The starting design is a 122-residue nanobody modelled against a portion of bacterial tricorn protease. Its CDR3 lies along a target helix and the loops beside it, while CDR1, CDR2 and part of the framework meet the region around a second, short helix. All structures and outcomes here are computed, not measured in an assay.

Target sequence: MADRVVTITVNDQHVIDSNARDVAVRLLGSDSNLRYRAWVESKRATVEQKTNGRVGYIYVPNTGTDGQNELVRQFVGQIGKEALIIDERWNGGGQIPTRFIELLNRPLTNYWARRDGNDWPWPPDAHFGPKCMLINGLAGSGGDAFPYYFRQAKLGKLIGTRTWGGLIGISGNPRLIDGGYTSAPTFAFYEKDGTWGIEGHGVDPDIEVIDDPALMANGEDPQLDAAIQLMLDELKRNPYVPPKRPAYPDRRGMGIRPDDK

Starting nanobody sequence: QVQLAESGGGLVQAGGSLRLSCAASGRTEDIQIMGWFRQAPGKERDFVAGIRVSSGSTYYADSVKGRFTITRDNYKNTLYLQMDSLKPEDTAVYYCKGLLFNREYRYESDVWGQGTLVTVSS

A model of the two together, with the target as the first chain:
């Protein structure tokens, strides 16, 4: 019974009283959303376990407003990770991938020195460590554009298989006088040098990793494993070095010299 | 939902050939990878061959390279395994497997066929 409606009695008070009410829920939609959450959470847990908590994992299902909400929700909880894996495999597209890049590309500008605790890197709500992105052939439209922009911004390497290559979009076509509409293209993507470089082709990975059927059938994810290994290698090659707080300014007449300590 | 149905198994003498078929039905657009696995009596299921639906790229276990060929008919949503130069150690129940991604709700899952017996006599 795919679309069965069930009634659940709920109470918005801590005590049992006359305010209890029934809430009808759509059983199929609720189950499928739980499967989605469990799947994303299982990928994040794998990354957590295999990196001893050092590397974060974010799944971006589309490049529209739902995808933005998913990106932000996962990003806020993981900005303290040393590195991030951005998984955009099967991305359904959408019109705002540049907003996703703006979030991921916030540069370190300065530190605030603190008497108590570690210095604050600035700006807040940003991730300054290494990143990479997982892509595949079922990511398209905005899912082609997102990895294109990610590479263009030099945010990290693309791992997986070439994206779909269908960036010609259909949006906002006027309705016909009889109430119909057309699906004719209304916009298209071309590169800064004036070429149609990724339309019909897609975005090639920097590191091609195929989804080996034997490993996938055993619950393994070779593309994710490659991303994990890349992030760990990056962290080993470029370990975090805490900033050196500058020496306190030497002000003559205050009686303090750098070497009086 | 996706359903898989195998056919083409049977008894064959060593050195002979068989062609297995796996017909896919239902939401076949969710299928990312299709493959063949086999299980000999008292053993675990072993990977035999696989094909990525989007690219047609093929993959083979070392024990069957050069003897088995996996193909897929995109129009019929049917996976084939051509098995040549069969050996008694190829005797097993052969299973078709689909690895799926639900594009509407965004999660991975899988589906198995019921299996078809291949017996290779010496």
């Amino acid at each position: 019974m795919a679309d069965r409606v069930v009634t659940i009695t709920v109470n918005d008070q801590h005590v049992i009283d006359s305010n209890a009410r029934d809430v009808a829920v759509r059983l199929l939609g609720s189950d499928s959303n739980l499967r989605y959450r469990a799947w994303v959470e299982s990928k994040r847990a794998t990354v957590e376990q295999k990196t001893n908590g050092r590397v974060g994992y974010i799944y971006v299902p589309n490049t529209g407003t739902d995808g933005q909400n998913e990106l932000v929700r996962q990003f806020v909880g993981q900005i303290g990770k040393e590195a991030l894996i951005i998984d955009e495999r099967w991305n359904g597209g959408g019109q705002i991938p540049t907003r996703f890049i703006e979030l991921l590309n916030r540069p370190l500008t300065n530190y605030w020195a603190r008497r108590d605790g570690n210095d604050w890197p600035w700006p807040p709500d940003a991730h300054f460590g290494p990143k990479c992105m997982l892509i595949n052939g079922l990511a398209g439209s905005g899912g082609d554009a997102f990895p294109y922009y990610f590479r263009q911004a030099k945010l990290g390497k693309l791992i997986g298989t070439r994206t779909w290559g269908g960036l010609i979009g259909i949006s906002g076509n006027p309705r016909l006088i009889d109430g119909g509409y057309t699906s004719a293209p209304t916009f298209a993507f071309y590169e800064k040098d004036g070429t149609w470089g990724i339309e019909g082709h897609g975005v090639d990975p920097d590191i091609e990793v195929i989804d080996d059927p034997a490993l996938m059938a055993n619950g393994e994810d070779p593309q994710l494993d490659a991303a994990i290994q890349l992030m760990l290698d990056e962290l080993k090659r470029n370990p975090y070095v805490p900033p050196k707080r500058p020496a306190y300014p030497d002000r003559r007449g205050m009686g303090i010299r750098p070497d009086d300590k | 939902q996706v359903q898989l149905a195998e056919s083409g198994g049977g008894l064959v003498q060593a050195g002979g050939s068989l062609r297995l078929s796996c017909a896919a039905s239902g939401r076949t657009e969710d299928i990312q990878i299709m493959g063949w696995f086999r299980q000999a009596p008292g053993k675990e299921r072993d990977f035999v061959a696989g094909i990525r639906v989007s690219s047609g790229s093929t993959y083979y276990a070392d024990s069957v390279k050069g003897r088995f060929t996996i193909t897929r008919d995109n129009y019929k949503n049917t996976l084939y395994l051509q098995m040549d130069s069969l050996k008694p150690e190829d005797t097993a129940v052969y299973y078709c497997k689909g690895l799926l991604f639900n594009r509407e709700y965004r999660y991975e899952s899988d589906v198995w066929g019921q299996g078809t017996l291949v017996t290779v006599s010496s």

Residues are numbered sequentially along each chain, not by an antibody convention. Each mutant is built on and compared with the baseline, meaning the best design up to that point, which is initially the starting design.

R106M changes a CDR3 arginine that rests against target Y36 and P61 and donates a hydrogen bond to the backbone of target W90. The predicted interaction loses a great deal of strength against the baseline, and the mutation is dropped. The mutant has no reliable binding pose from which to read contacts. Methionine is long and flexible like arginine but has no side-chain hydrogen-bond donor, so the missing link to W90 is a likely cause.

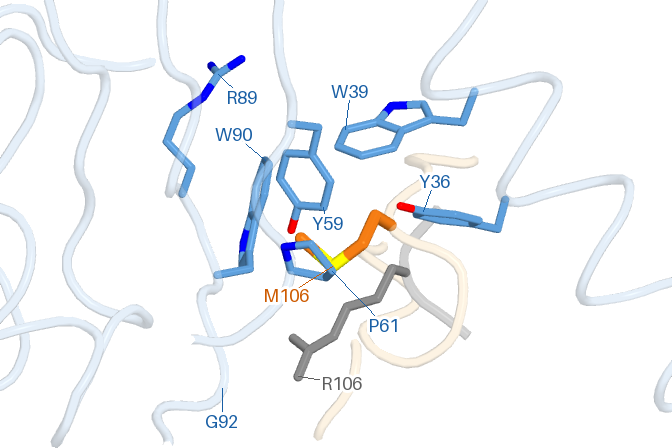
R106M overlaid on the baseline pose near target Y36, P61 and W90, with the old side chain in gray, the new one in orange and target residues in blue. Dashes in these pictures mark polar contacts in a single prediction; the discussion ignores those that don't recur across predictions.

F101I alters a CDR3 phenylalanine that sits against two target tryptophans, W39 and W90. The prediction is a large loss for binding, so F101 stays. The complex can no longer be placed with confidence. Isoleucine is hydrophobic too, but its shorter, branched side chain probably cannot cover the two indole rings as a flat phenyl ring does.

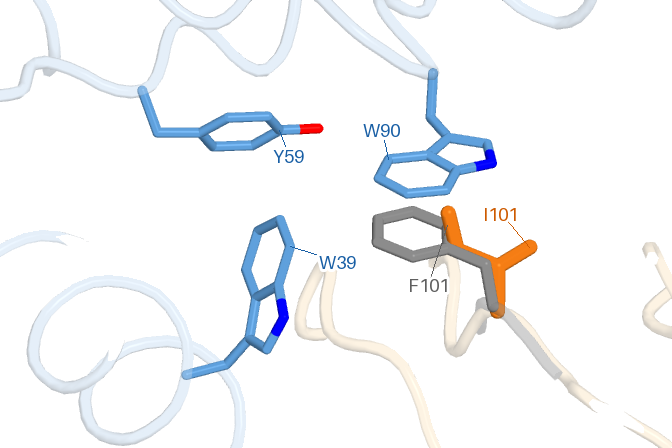
F101I overlaid on the baseline pose, with target W39 and W90.

R106F puts an aromatic ring in place of the arginine that reaches target Y36, P61 and the W90 backbone. This mutant is predicted to be a far weaker binder than the baseline and is set aside. Its position on the target is again uncertain. Neither a flexible nor an aromatic hydrophobe replaces R106, which suggests that the site needs the polar guanidinium group as well as bulk.

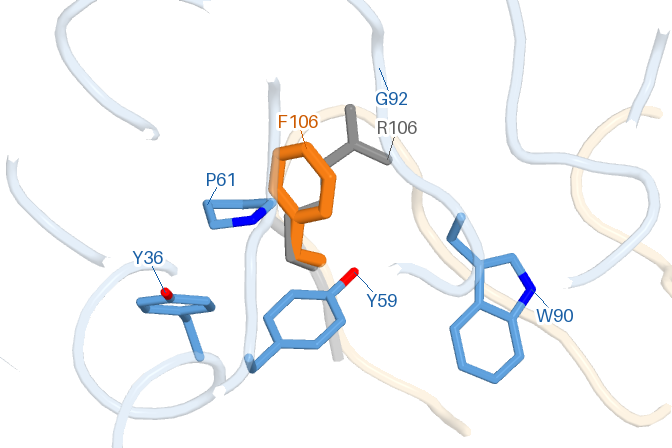
R106F, with target Y36, P61 and W90.

F101M exchanges the ring lying against target W39 and W90 for a flexible thioether chain. The binder with F101M is a much weaker predicted hit than the baseline and is not kept. No dependable pose emerges. Taken with F101I, this implies that hydrophobicity alone is insufficient and that the tryptophans favor a broad, rigid aromatic partner.

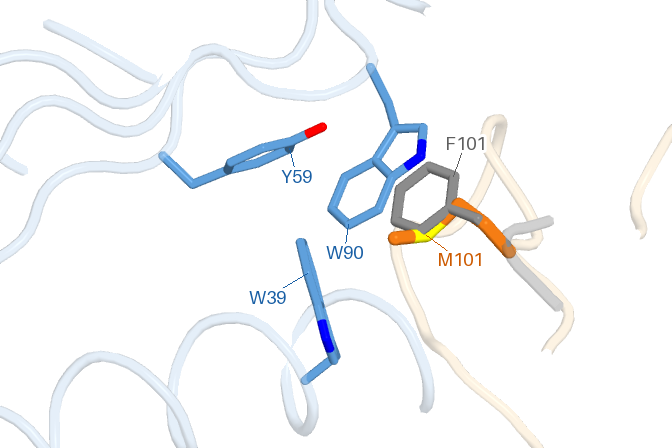
F101M overlaid on the baseline pose, with target W39 and W90.

Q32Y replaces a CDR1 glutamine that hydrogen-bonds to target W90. The change increases the binder's predicted affinity, and this mutant becomes the baseline. Binder Y32 gives up the hydrogen bond and instead lies against both W90 and M216 of the target. A ring bridging these two largely nonpolar side chains plausibly contributes more than the single polar contact did.

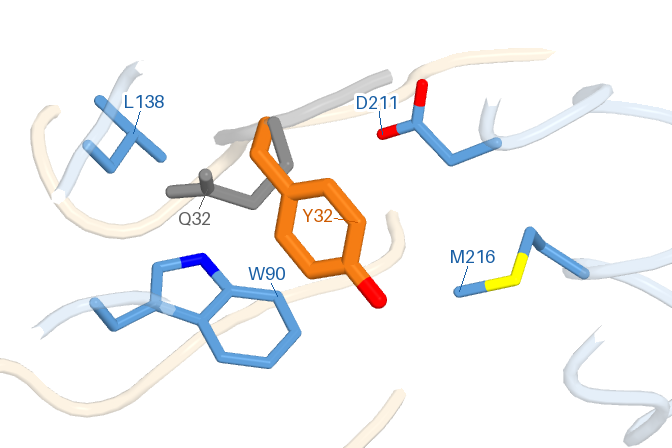
Q32Y, with target W90, L138, D211 and M216.

S54F enlarges a CDR2 serine that has no consistent contact with the target. As a variant of the baseline, it is expected to bind more strongly, and it is carried forward together with Q32Y. F54 reaches L138 in a target loop, and binder R52 gains a contact with target P213. The likely benefit is that phenylalanine covers a hydrophobic side chain that serine was too short to reach. In this new baseline, binder Y32 also touches L138.

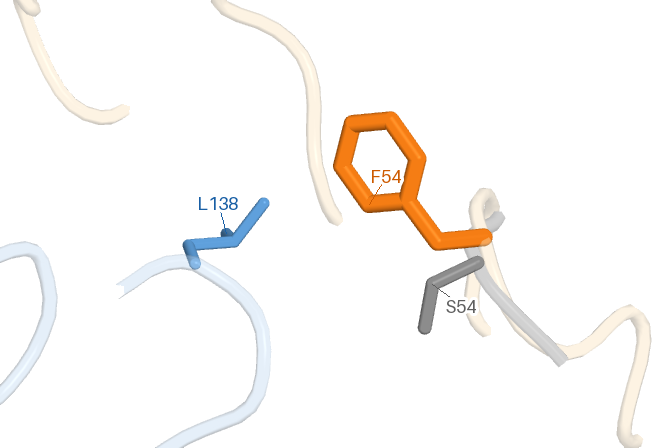
S54F, with target L138.

Y107L changes a CDR3 tyrosine that lies along the target helix, across S32, R35, Y36 and W39. The modelled interaction loses much of the baseline's strength, and Y107 is retained. The mutant does not settle into a trustworthy pose. Leucine has neither the flat face nor the reach of tyrosine, and probably cannot span these successive helical turns.

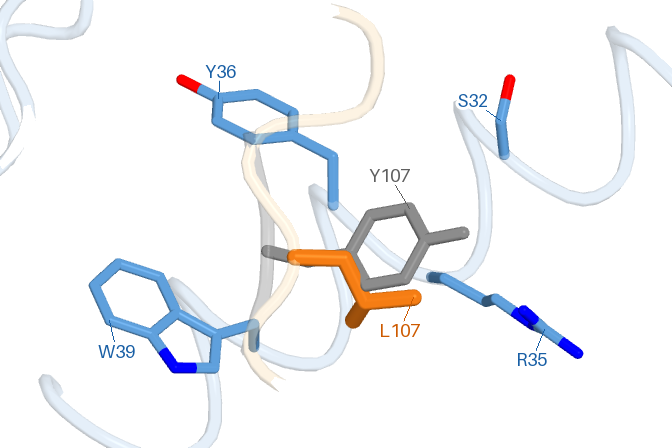
Y107L, with target S32, R35, Y36 and W39.

Y59I replaces the binder's CDR2 tyrosine that contacts target I210, D212 and P213. The predicted effect on binding is essentially neutral, and the baseline is unchanged. Binder I59 touches only P213, and binder Y32 loses its contact with target L138. These contacts are shed at no evident cost, so the ring at position 59 appears dispensable.

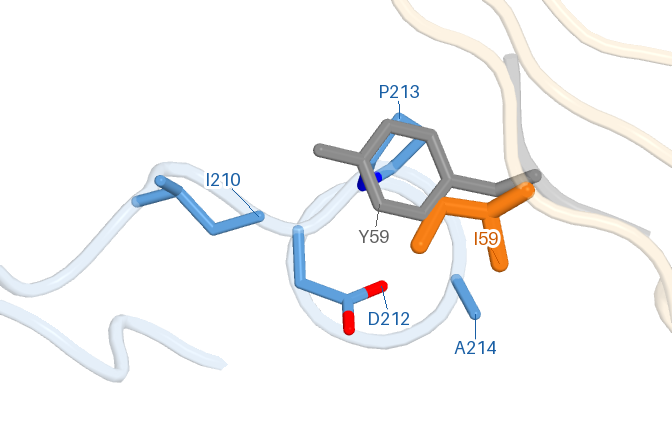
Y59I, with target I210, D212, P213 and A214.

G50L adds a side chain at a CDR2 glycine that only grazes target P213. The mutant is predicted to be a much weaker binder than the baseline and is discarded. L50 does contact P213, but binder Y32 loses target M216, and binder I33 loses both D211 and M216. The leucine seems to act as a wedge where there is little spare room, holding CDR1 away from the short helix. One new hydrophobic contact can thus cost several existing ones.

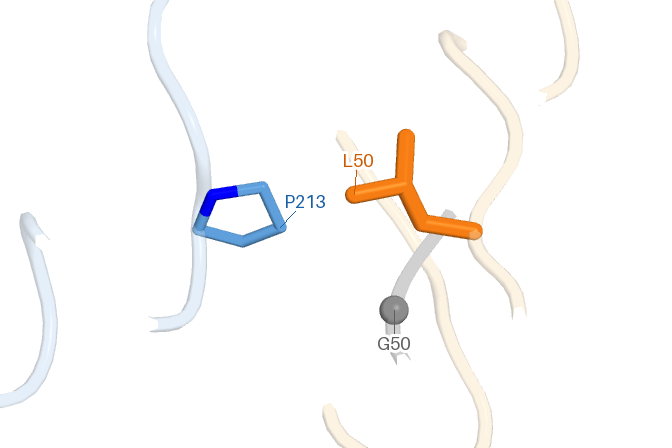
G50L, with target P213.

Y107R introduces a positive charge in place of the ring that covers target S32, R35, Y36 and W39. The binder with Y107R is computed to be a far weaker hit than the baseline, which stands. No pose can be assigned with confidence. Repulsion from target R35 may contribute, but uncharged leucine also fares badly, so loss of the aromatic ring is the simpler explanation.

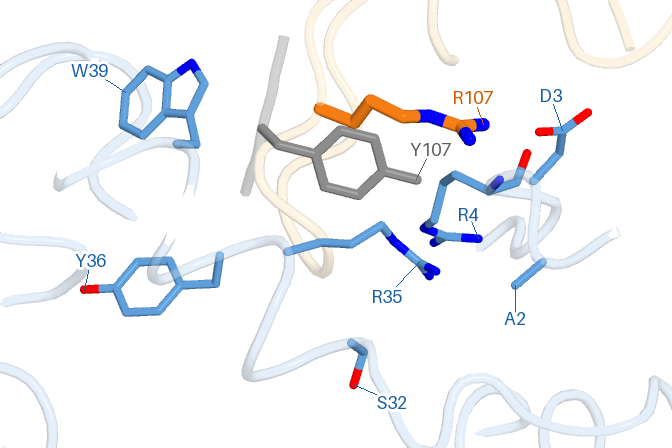
Y107R, with target S32, R35, Y36 and W39.

Y105P substitutes proline for a CDR3 tyrosine that touches target S32. The change sharply decreases predicted affinity and is not adopted. The docking geometry becomes uncertain, and the small contact at stake hardly explains so large an effect. Proline restricts the backbone and removes its amide hydrogen, which could distort the loop that presents R106 and Y107. This mutant cannot separate that effect from the loss of the ring.

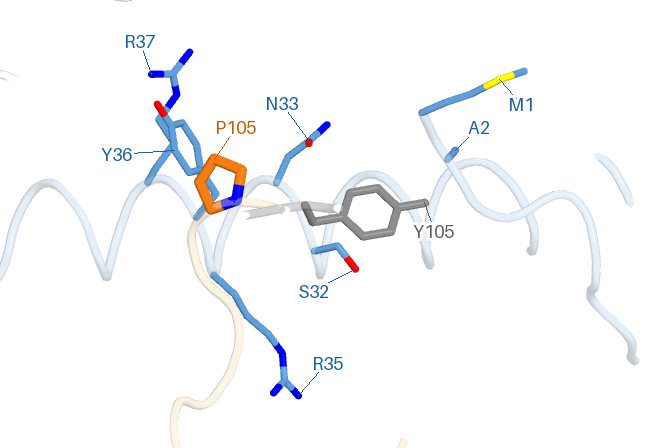
Y105P overlaid on the baseline pose, with target S32, N33, R35 and Y36.

E108L removes a CDR3 glutamate that forms a salt bridge with target K43, hydrogen-bonds to W39 and rests against W39 and W90, while lying near the like-charged target D221. Relative to the baseline, the mutant is a weaker predicted binder, and E108 is kept. L108 still touches both tryptophans but makes neither polar interaction. Elsewhere, binder Y32 gains a hydrogen bond to target D211 and binder Y105 gains a contact with target N33, while the binder-to-target contacts Y32–M216, I33–D211 and L99–A217 disappear. The salt bridge and hydrogen bond together appear to outweigh any repulsion from D221.

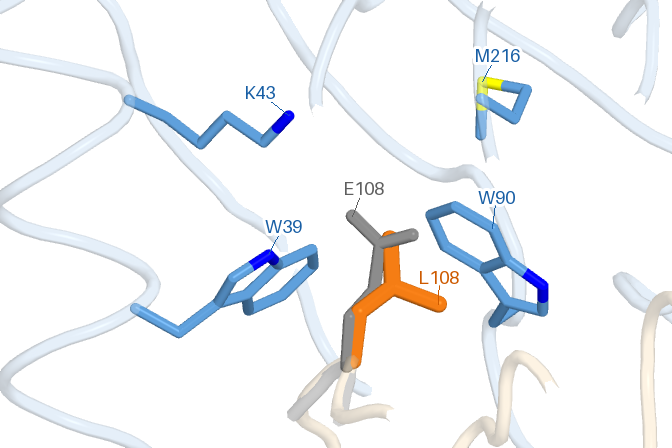
E108L, with target W39, K43, W90 and M216.

Y32L+Y107Q replaces two binder tyrosines: Y32, which meets target W90, L138 and M216, and Y107, which meets target S32, R35, Y36 and W39. The computed interaction falls far below the baseline in strength, and neither mutation is carried forward. The mutant lacks a reliable pose. The other substitutions at 107 suggest that losing this ring could be enough, but the share of each mutation is unresolved.

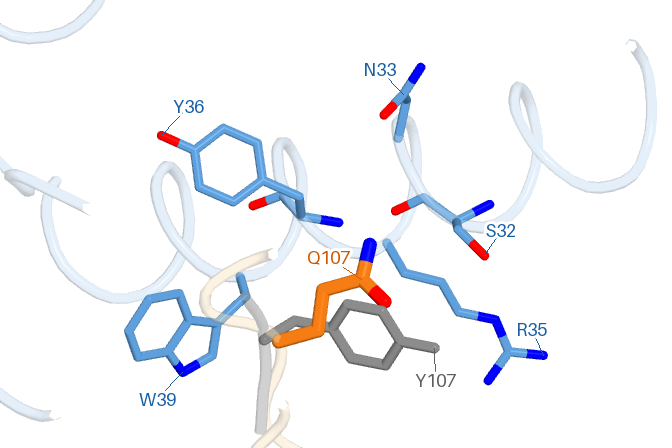
Y107Q from Y32L+Y107Q, overlaid on the baseline pose, with target S32, R35, Y36 and W39.

E104M changes a CDR3 glutamate that makes no lasting contact with the target. In the prediction it makes no real difference to binding, so the baseline remains. M104 also finds no stable partner. Binder F37 picks up target N218, and binder Y32 loses target L138. Position 104 appears to lie outside the contact surface, where exchanging charge for hydrophobicity achieves little.

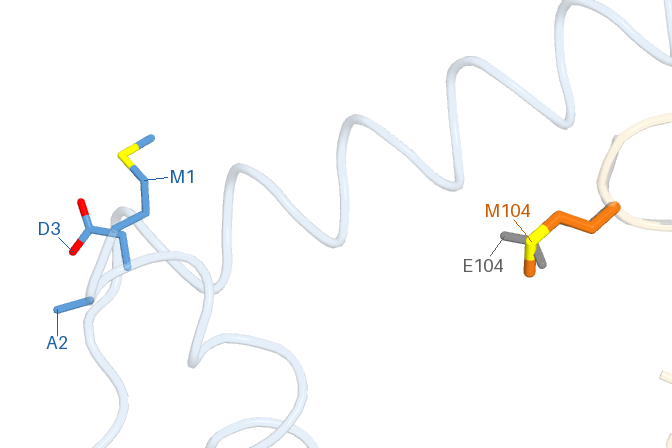
E104M, with target M1, A2 and D3.

E104F places an aromatic ring at that same non-contacting CDR3 position. The mutant is about equal to the baseline in predicted binding and does not replace it. F104 forms no persistent contact with the target. The contrast with S54F suggests that an added ring helps only when a suitable surface is within reach.

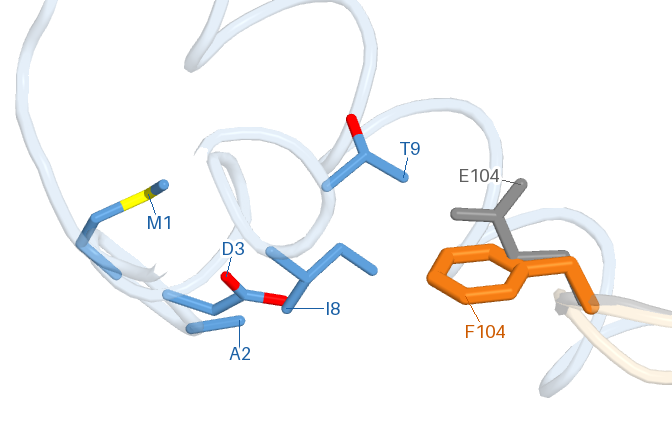
E104F, with target M1, A2, D3, I8 and T9.

Y59A+E104S shortens two binder side chains: the tyrosine against target I210, D212 and P213, and the glutamate with no regular partner. The binder with both mutations is a stronger predicted hit and becomes the baseline. A59 contacts target P213 and A214, while S104 still has no steady contact. Framework F47 gains target A217, and binder Y32 loses target L138. Alanine may let the short helix sit closer to the framework in a way that tyrosine and isoleucine do not. Neither mutation is tested alone, however, so the gain belongs to the pair.

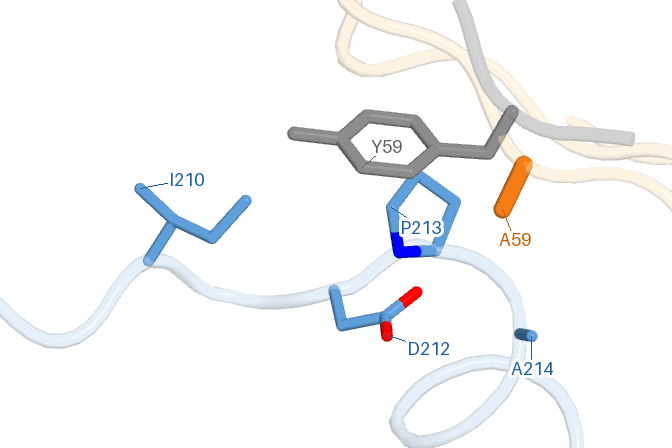
Y59A from Y59A+E104S, with target I210, D212, P213 and A214.

The best design overall is Q32Y+S54F+Y59A+E104S. It is predicted to bind far better than the starting design, and its interface is modelled with confidence.

Final nanobody sequence: QVQLAESGGGLVQAGGSLRLSCAASGRTEDIYIMGWFRQAPGKERDFVAGIRVFSGSTAYADSVKGRFTITRDNYKNTLYLQMDSLKPEDTAVYYCKGLLFNRSYRYESDVWGQGTLVTVSS

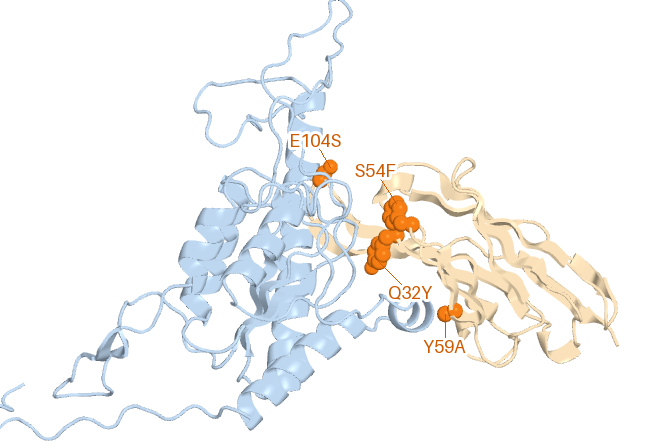
The whole final complex, with the target in pale blue, the binder in pale orange and the side chains that differ from the start as orange spheres.

The predictions favor a binder whose CDR3 presents a precise mix of aromatic and charged groups. F101 supplies a ring against target W39 and W90, and Y107 supplies another along the helix from S32 to W39. R106 provides a long hydrogen-bond donor to the target's W90 backbone, and E108 provides a carboxylate for target K43 and W39. Outside CDR3, aromatic side chains are favored at binder position 32, bridging target W90 and M216, and at 54, covering target L138.

Around the short helix, the predictions favor a close fit, with glycine at binder position 50 and alanine at 59, the latter tested only alongside S104. Binder I33, F37, F47 and L99 line this helix, K97 hydrogen-bonds to the backbone of target A217, and R52 pairs with target D211, although none of these is probed by mutation. The changes to avoid are non-aromatic residues at binder positions 101 and 107, hydrophobic replacements for R106 or E108, bulk at 50 and proline at 105. Added hydrophobicity at 104 brings no predicted benefit.